The target is a cupin type-2 domain-containing protein from Alphaproteobacteria: MTPKPVSIADKLSLFAEPWSPKRVGRVDDHDVRLVRLQGEFHWHAHADADEMFLVVGGVLRMHFRERHEDVPQGSFIIVPKGTEHKPEALGGECQVVLFEKSEVVNTGDGVTTARTVADPEYI

The starting design is a helical minibinder of 86 residues: SMEEFIELLAELYDIAGEALKDDELARGYVQYSIRNILSNAKHGADKEVLKEYLDDLRDAFHEADASEEAKEEFDRIIEKLKELLN

Predicted structure:
Amino acid sequence: MTPKPVSIADKLSLFAEPWSPKRVGRVDDHDVRLVRLQGEFHWHAHADADEMFLVVGGVLRMHFRERHEDVPQGSFIIVPKGTEHKPEALGGECQVVLFEKSEVVNTGDGVTTARTVADPEYI
Amino acid sequence: SMEEFIELLAELYDIAGEALKDDELARGYVQYSIRNILSNAKHGADKEVLKEYLDDLRDAFHEADASEEAKEEFDRIIEKLKELLN
Repeated sequence: MTPKPVSIADKLSLFAEPWSPKRVGRVDDHDVRLVRLQGEFHWHAHADADEMFLVVGGVLRMHFRERHEDVPQGSFIIVPKGTEHKPEALGGECQVVLFEKSEVVNTGDGVTTARTVADPEYI
Repeated sequence: SMEEFIELLAELYDIAGEALKDDELARGYVQYSIRNILSNAKHGADKEVLKEYLDDLRDAFHEADASEEAKEEFDRIIEKLKELLN
């Protein structure tokens, strides 16, 4: 059907839960997700996927083992696969667009439960 | 098997959803951590790395205000997940 713009502000108004990514679009095999981050997550890496964090509100501090980068509103950072990182929301909450691979299983196996865990709610 | 691993993660997701239903921040954090483990498992992360993430997940759930019964059930499933990684 005809493409329509997606308002990030409108989509953010639909949820308040922190750490609860919402899918708002897809480009090929990648999701466009919105998430509210509060506090900091633990150290982790993504074994086989790059991930983009585009900040649309607040400031994201991205920790790497020997440095950090502050990502203000209107900026993004791409964390390459295999890179240990720890995201932190400065000053309470930051709102982030994530661009990362979809976890949807394309085979017809019995992983309906897995889809629920892997697939953020589409709003 | 991967299917069994995923099913146990889904169990943790549901336990966290119920046990932390009144703590939006802790529930979100714990469920986000579960999604992170799932993604890494499906993309071939090292088994020792997955065990570290499972320990982080257990610690996060324990820091939340869940009942001791829920924490005991969560721990049993964490141990089953770790055994699947051996």

The site is made mostly of target loops. One stretch, from F41 to D48, is rich in aromatic rings and histidines, and P18, W19 and P21 add further ring surfaces. The site also includes the acidic E17 and E103, and a segment running from T113 to A118. The binder presents helix 2 to this surface, flanked by helices 1 and 3. All structures and binding effects described here are computed, and none has been measured. Each variant is made from the running best and compared with it.

Y32F leaves the score essentially level. The binder's phenylalanine lies against target W19, P21 and F41, just as the tyrosine does, which suggests that the ring matters here and the hydroxyl adds little. The starting design remains the running best.

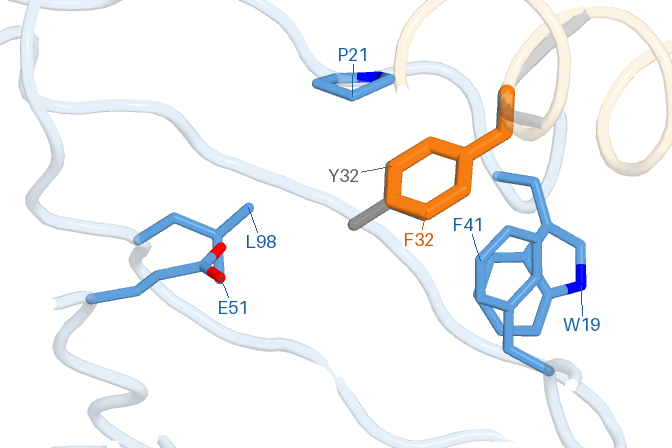
Y32F beside target W19, P21 and F41, with the old side chain gray, the new one orange and target residues blue. Here and below, any dashes link polar atoms that lie close in one sampled model; the text counts only contacts that most of the models share.

G28F is predicted to weaken binding greatly. Binder G28 only grazes target P18 and W19, and with phenylalanine there the complex has no reliable modelled arrangement. Glycine lets a helix approach a surface very closely, so the likely explanation is that a ring has no room. The change is dropped.

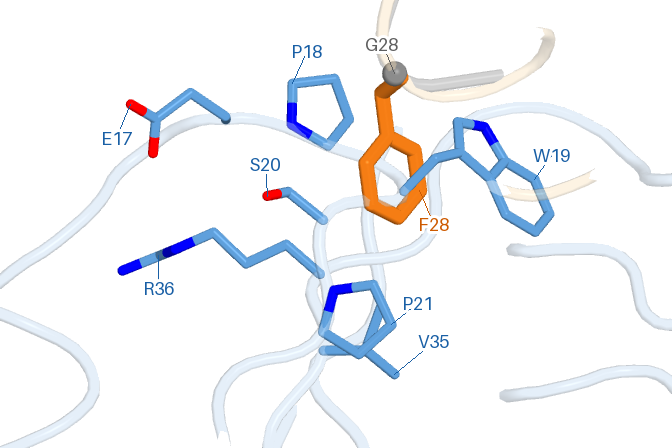
G28F laid onto the earlier design's pose, near target P18, W19 and P21.

E24Y with G28A scores far below the running best. Binder E24 rests on target E17 and P18, but the variant cannot be placed with any certainty, so its new contacts are unknown. Even a methyl group may crowd position 28, although the tyrosine could equally be responsible. Neither change is kept.

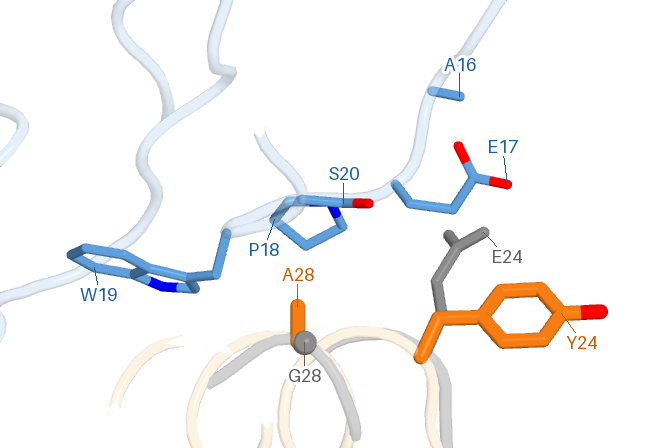
E24Y and G28A laid onto the earlier design's pose, near target E17, P18 and W19.

With N40R and D56G, the modelled interaction gets much weaker. In the running best, binder N40 hydrogen bonds to the backbone of target A45 and A47, while binder D56 leans on target H42. The variant settles into no dependable pose. Arginine may be too long to replace a compact amide, and glycine both removes a side chain and tends to loosen a helix. Both are discarded.

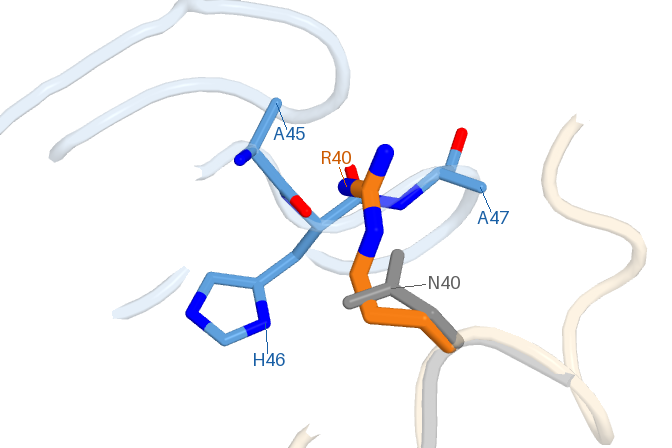
N40R laid onto the earlier design's pose, near target A45, H46 and A47.

The combination of A10S, E24S and N36L is predicted to strengthen binding. Binder S10 hydrogen bonds to the backbone of target T113, where alanine simply makes contact. S24 still touches target E17 but removes a negative charge from beside it. L36 meets target F41 and H44 as the asparagine does, now with a nonpolar side chain that should suit their rings. Any of these could contribute, and all three enter the new running best.

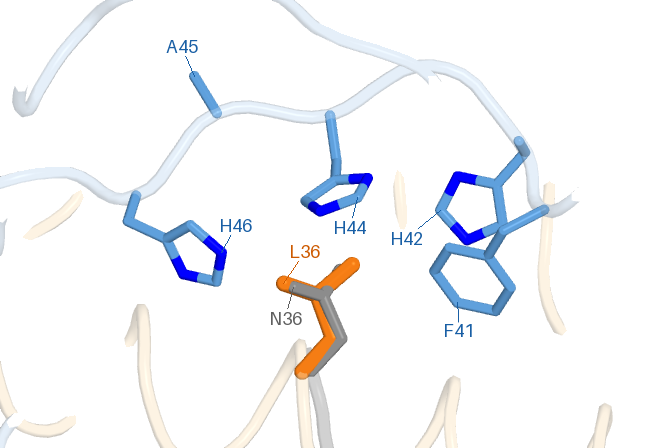
N36L beside target F41 and H44.

S39H makes no appreciable difference to the score. The binder's histidine retains the serine's hydrogen bond to target E103, reaches H46 and bonds to the backbone of A47. Binder H43 also gains contacts with target A47 and E103. Extra contacts do not guarantee a predicted gain, and S39 stays.

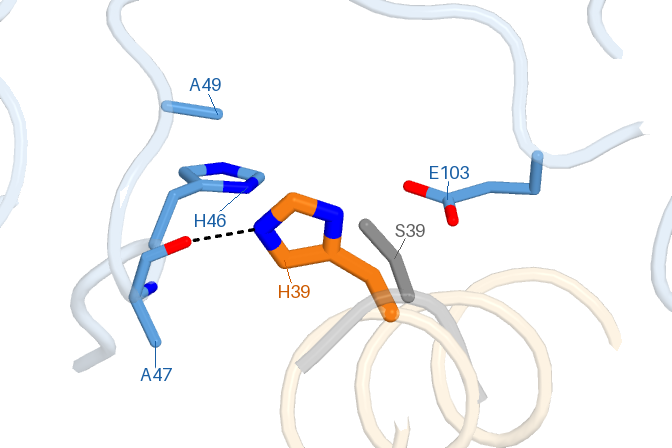
S39H beside target H46, A47 and E103.

Together, E7A, L25A and N40P are expected to hurt badly. Binder position 7 has no lasting target contact either way. A25 still touches target P18 but falls short of Q38, and P40 loses the hydrogen bonds to the backbone of target A45 and A47. Proline also disrupts helices, making it a plausible culprit, though the trimmed leucine may share the blame. The running best is unchanged.

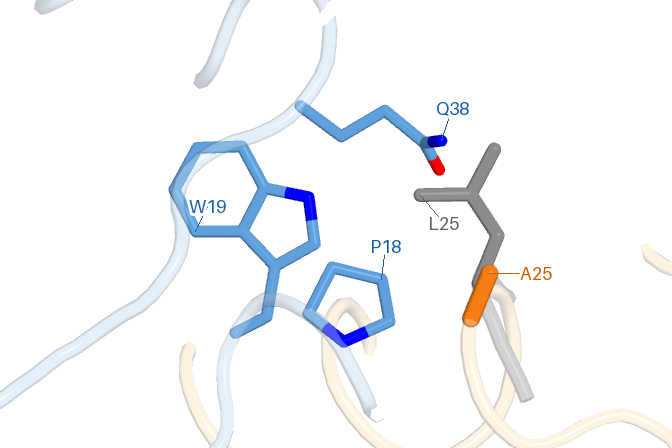
L25A beside target P18, W19 and Q38.

The variant carrying Y13W and V49A is superior by the score. Binder W13 lies on target V117, whereas the tyrosine in the running best touches both T116 and V117. Position 49 stays off the target, and binder H43 picks up contact with target D48. A broad indole may cover the valine better, but the contacts do not clearly explain the gain. Both changes are carried forward.

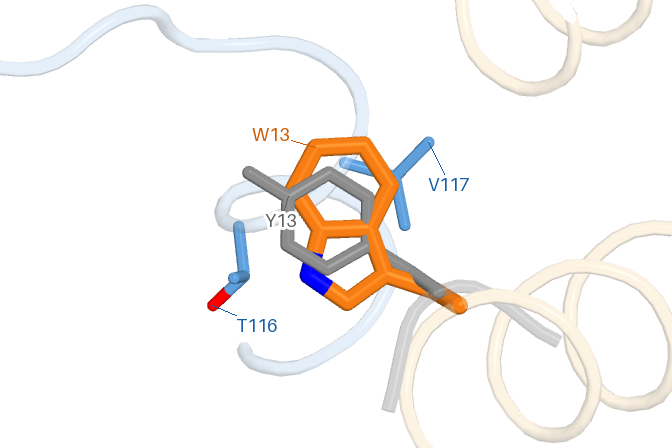
Y13W beside target T116 and V117.

Combining S24A, L36N and D56G gives a variant that is markedly inferior by the score. Binder A24 touches target E17 as serine does. N36 keeps target F41 but exchanges packing against H44 for a hydrogen bond to H46, and G56 gives up the aspartate's hydrogen bond and packing with target H42. The cost probably comes from this looser hold on the histidine loop, though it cannot be divided among the changes. None is retained.

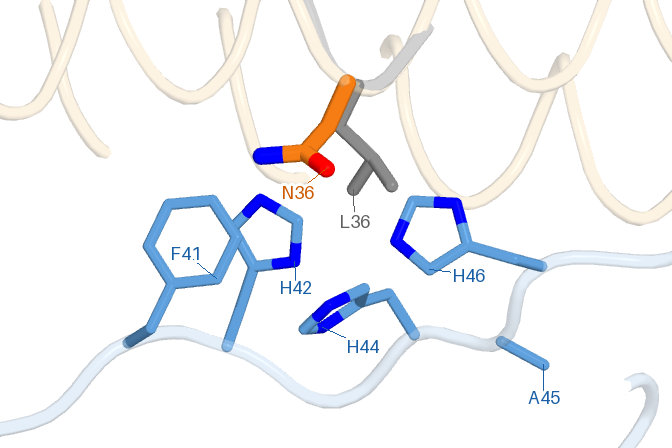
L36N beside target F41, H44 and H46.

E63K scores about the same as the running best. Neither side chain at this position on binder helix 3 engages the target consistently, which fits the indifference to a charge reversal. E63 is kept.

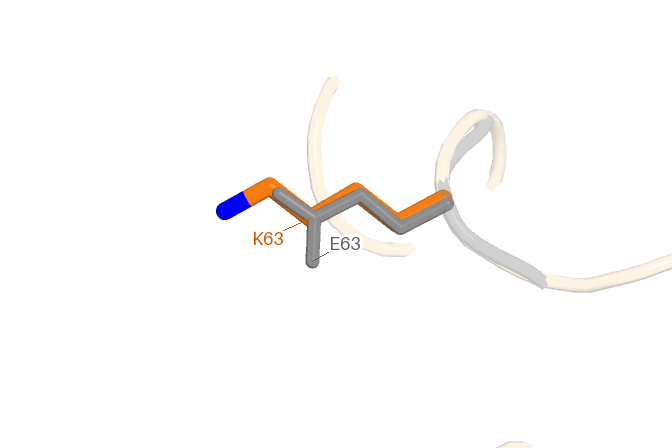
E63K, with no target residue close enough to be drawn.

Q31R is expected to help. Binder R31, like the glutamine, has no persistent contact with the target. Its neighbours do change, however: binder R27 forms a salt bridge with target E17, and binder R35 gains a hydrogen bond to the backbone of target T116. The benefit seems indirect, perhaps arising from repositioned side chains or from added positive charge facing an acidic site. This variant becomes the running best.

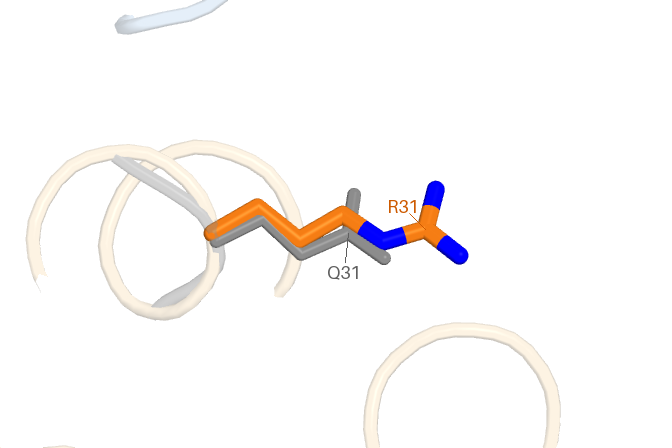
Q31R, with no target residue near enough to appear.

The pair S24D and L25E is predicted to weaken binding. Binder D24 only brushes target E17 and P18, while E25 takes over the leucine's contacts with P18 and Q38. Binder R35 also loses its bond to the target T116 backbone. New carboxylates near E17, one of them resting on a nonpolar proline, plausibly make a poorer match. The pair is set aside.

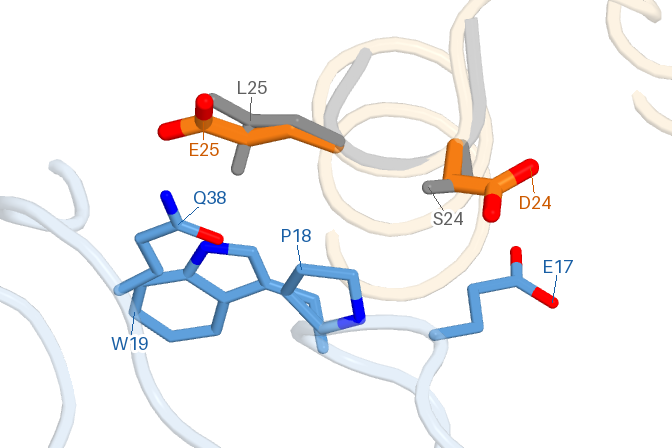
S24D and L25E near target E17, P18 and Q38.

K42E with Y53H scores below the running best. Binder K42 forms a salt bridge with target E103 and bonds to the backbone of V104, whereas glutamate puts a like charge next to E103. Binder H53 engages target H42, abandoning the tyrosine's packing on H44 and its bond to the A45 backbone. Binder R35 loses its hold on target T116, V117 and P120 as well. Either change could account for the decline, and neither is adopted.

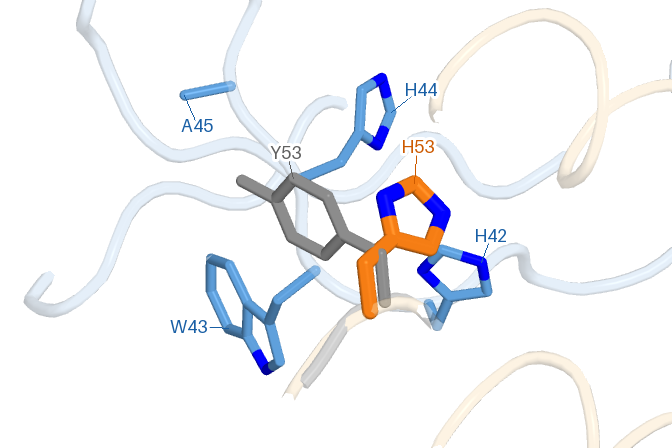
Y53H beside target H42, H44 and A45.

When L36K and D56K are introduced, the modelled interaction gets far weaker. Neither lysine keeps a stable contact, so the binder's leucine packing on target F41 and H44 and its aspartate bond to target H42 both disappear. Binder L25 and H43 also part from target Q38 and D48, suggesting a wider displacement. Burying lysine against rings is probably costly, but the two changes are not separated here. Both are rejected.

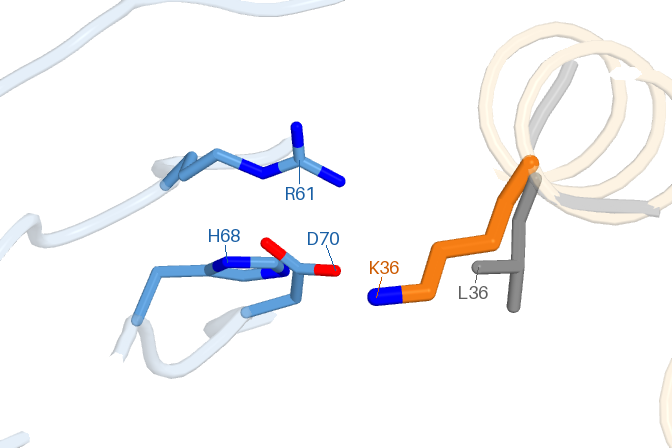
L36K, with the old binder laid onto the new pose, near target R61, H68 and D70.

S10E is predicted to leave binding much as it is. Binder S10 touches target T113, and the longer glutamate also reaches V117 and bonds to the backbone of A114. The position appears to tolerate different polar side chains, and the serine remains.

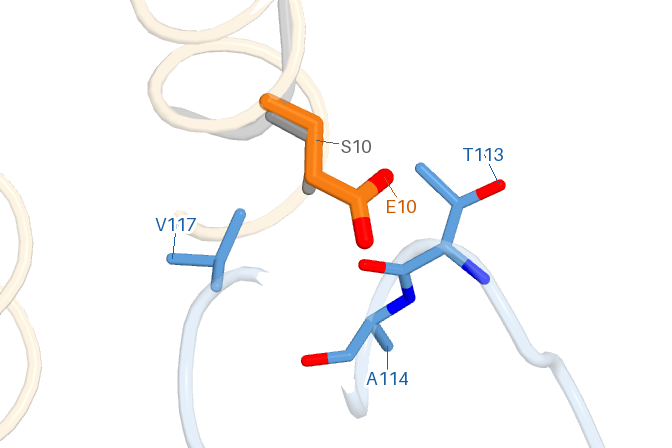
S10E beside target T113, A114 and V117.

R35M with L38T comes out roughly even by the score. Binder M35 gives up the arginine's bonds to the backbone of target T116 and V117, but keeps P120 and adds P21. T38 holds target V117 and loses A118. Elsewhere, binder S24 now hydrogen bonds to target E17, while binder K42 lets go of target E103 and V104. New contacts may offset the losses, or the lost ones may be worth little. The running best stands.

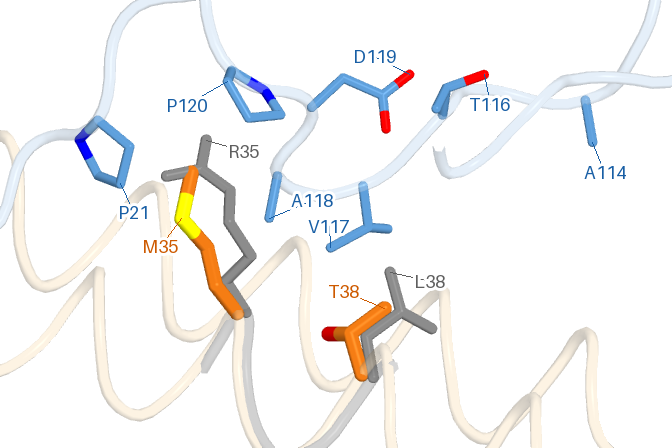
R35M and L38T near target P21, T116, V117, A118 and P120.

L36M neither raises nor lowers the score noticeably. The binder's methionine covers target F41 and H44 as leucine does, although binder D56 loses its hydrogen bond to target H42. A nonpolar side chain of about this size seems sufficient, and leucine is retained.

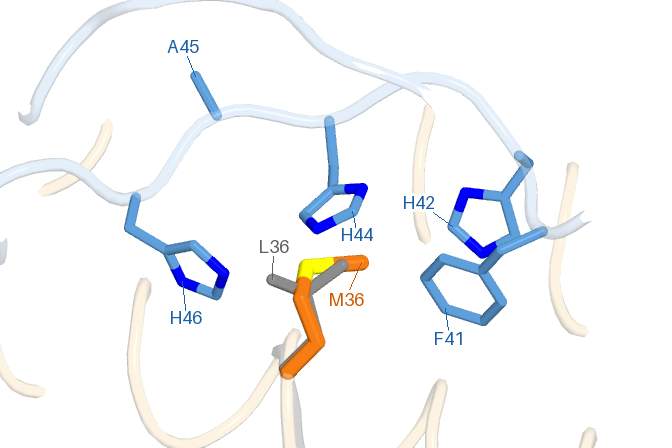
L36M beside target F41 and H44.

W13Q is inferior by the score. In the running best, binder W13 spans target T116 and V117, but glutamine reaches only V117. Binder R35 loses its bond to target T116 and binder K42 its salt bridge with target E103, and a new bridge from binder R31 to target E17 does not make up the difference. This single change suggests that a broad aromatic face is valuable here, so W13 stays.

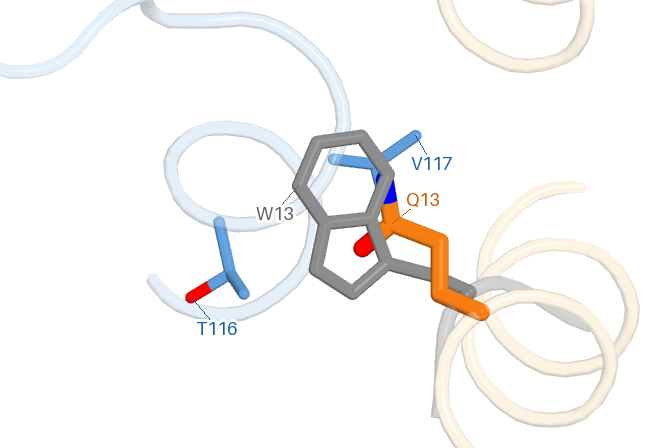
W13Q beside target T116 and V117.

The set Y32T, L36A and L38F is predicted to weaken binding severely. Binder T32 bonds to the backbone of target W19 and still touches F41, but no longer reaches P21, and A36 loses both F41 and H44. F38 adds target E103 to the leucine's contacts, while binder R35 and K42 lose some of theirs. Shrinking positions 32 and 36 probably leaves the target's rings poorly covered, although the larger F38 may also interfere. These changes are not kept.

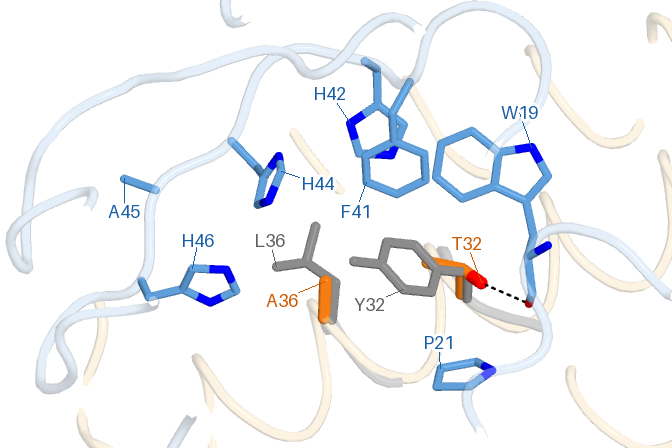
Y32T and L36A near target W19, P21, F41 and H44.

The best design overall carries A10S, Y13W, E24S, Q31R, N36L and V49A. It scores far above the start, and its interface is predicted with confidence: SMEEFIELLSELWDIAGEALKDDSLARGYVRYSIRLILSNAKHGADKEALKEYLDDLRDAFHEADASEEAKEEFDRIIEKLKELLN

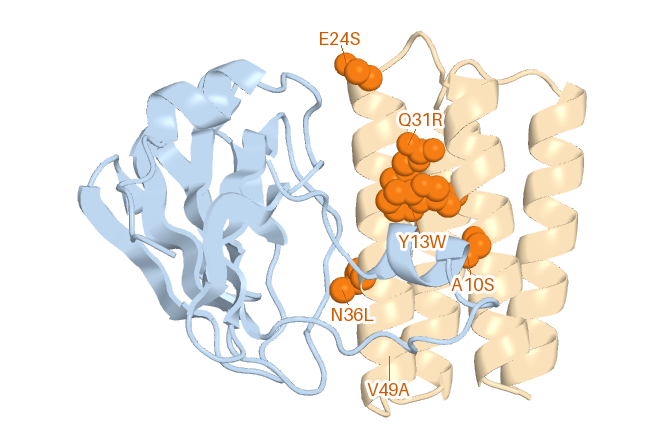
The whole final complex, with the target pale blue, the binder pale orange and side chains that differ from the start as orange spheres.

The predictions favor a binder that covers this target's rings with well-fitted nonpolar groups. Binder position 32 suits tyrosine or phenylalanine against target W19, P21 and F41, and position 36 suits leucine or methionine against F41 and H44. On helix 1, tryptophan at position 13 is favored over glutamine for covering target T116 and V117. Binder Y29 and S33 also hold the target's F41 and H42, though neither is varied here.

Around this core, the predictions favor keeping binder L25, N40, Y53 and D56, with the caution that each is changed only alongside other residues. They also favor arginine at position 31 and a small, uncharged residue at 24. Binder R27 and K42 offer positive partners to target E17 and E103, while positions 10, 39 and 63 accept the substitutions tried.

The features to avoid, on these predictions, are bulk in place of binder G28 and, less certainly because they come in combinations, acids facing target E17 or E103, a tiny or charged side chain at binder position 36, and proline at 40 in the main binding helix.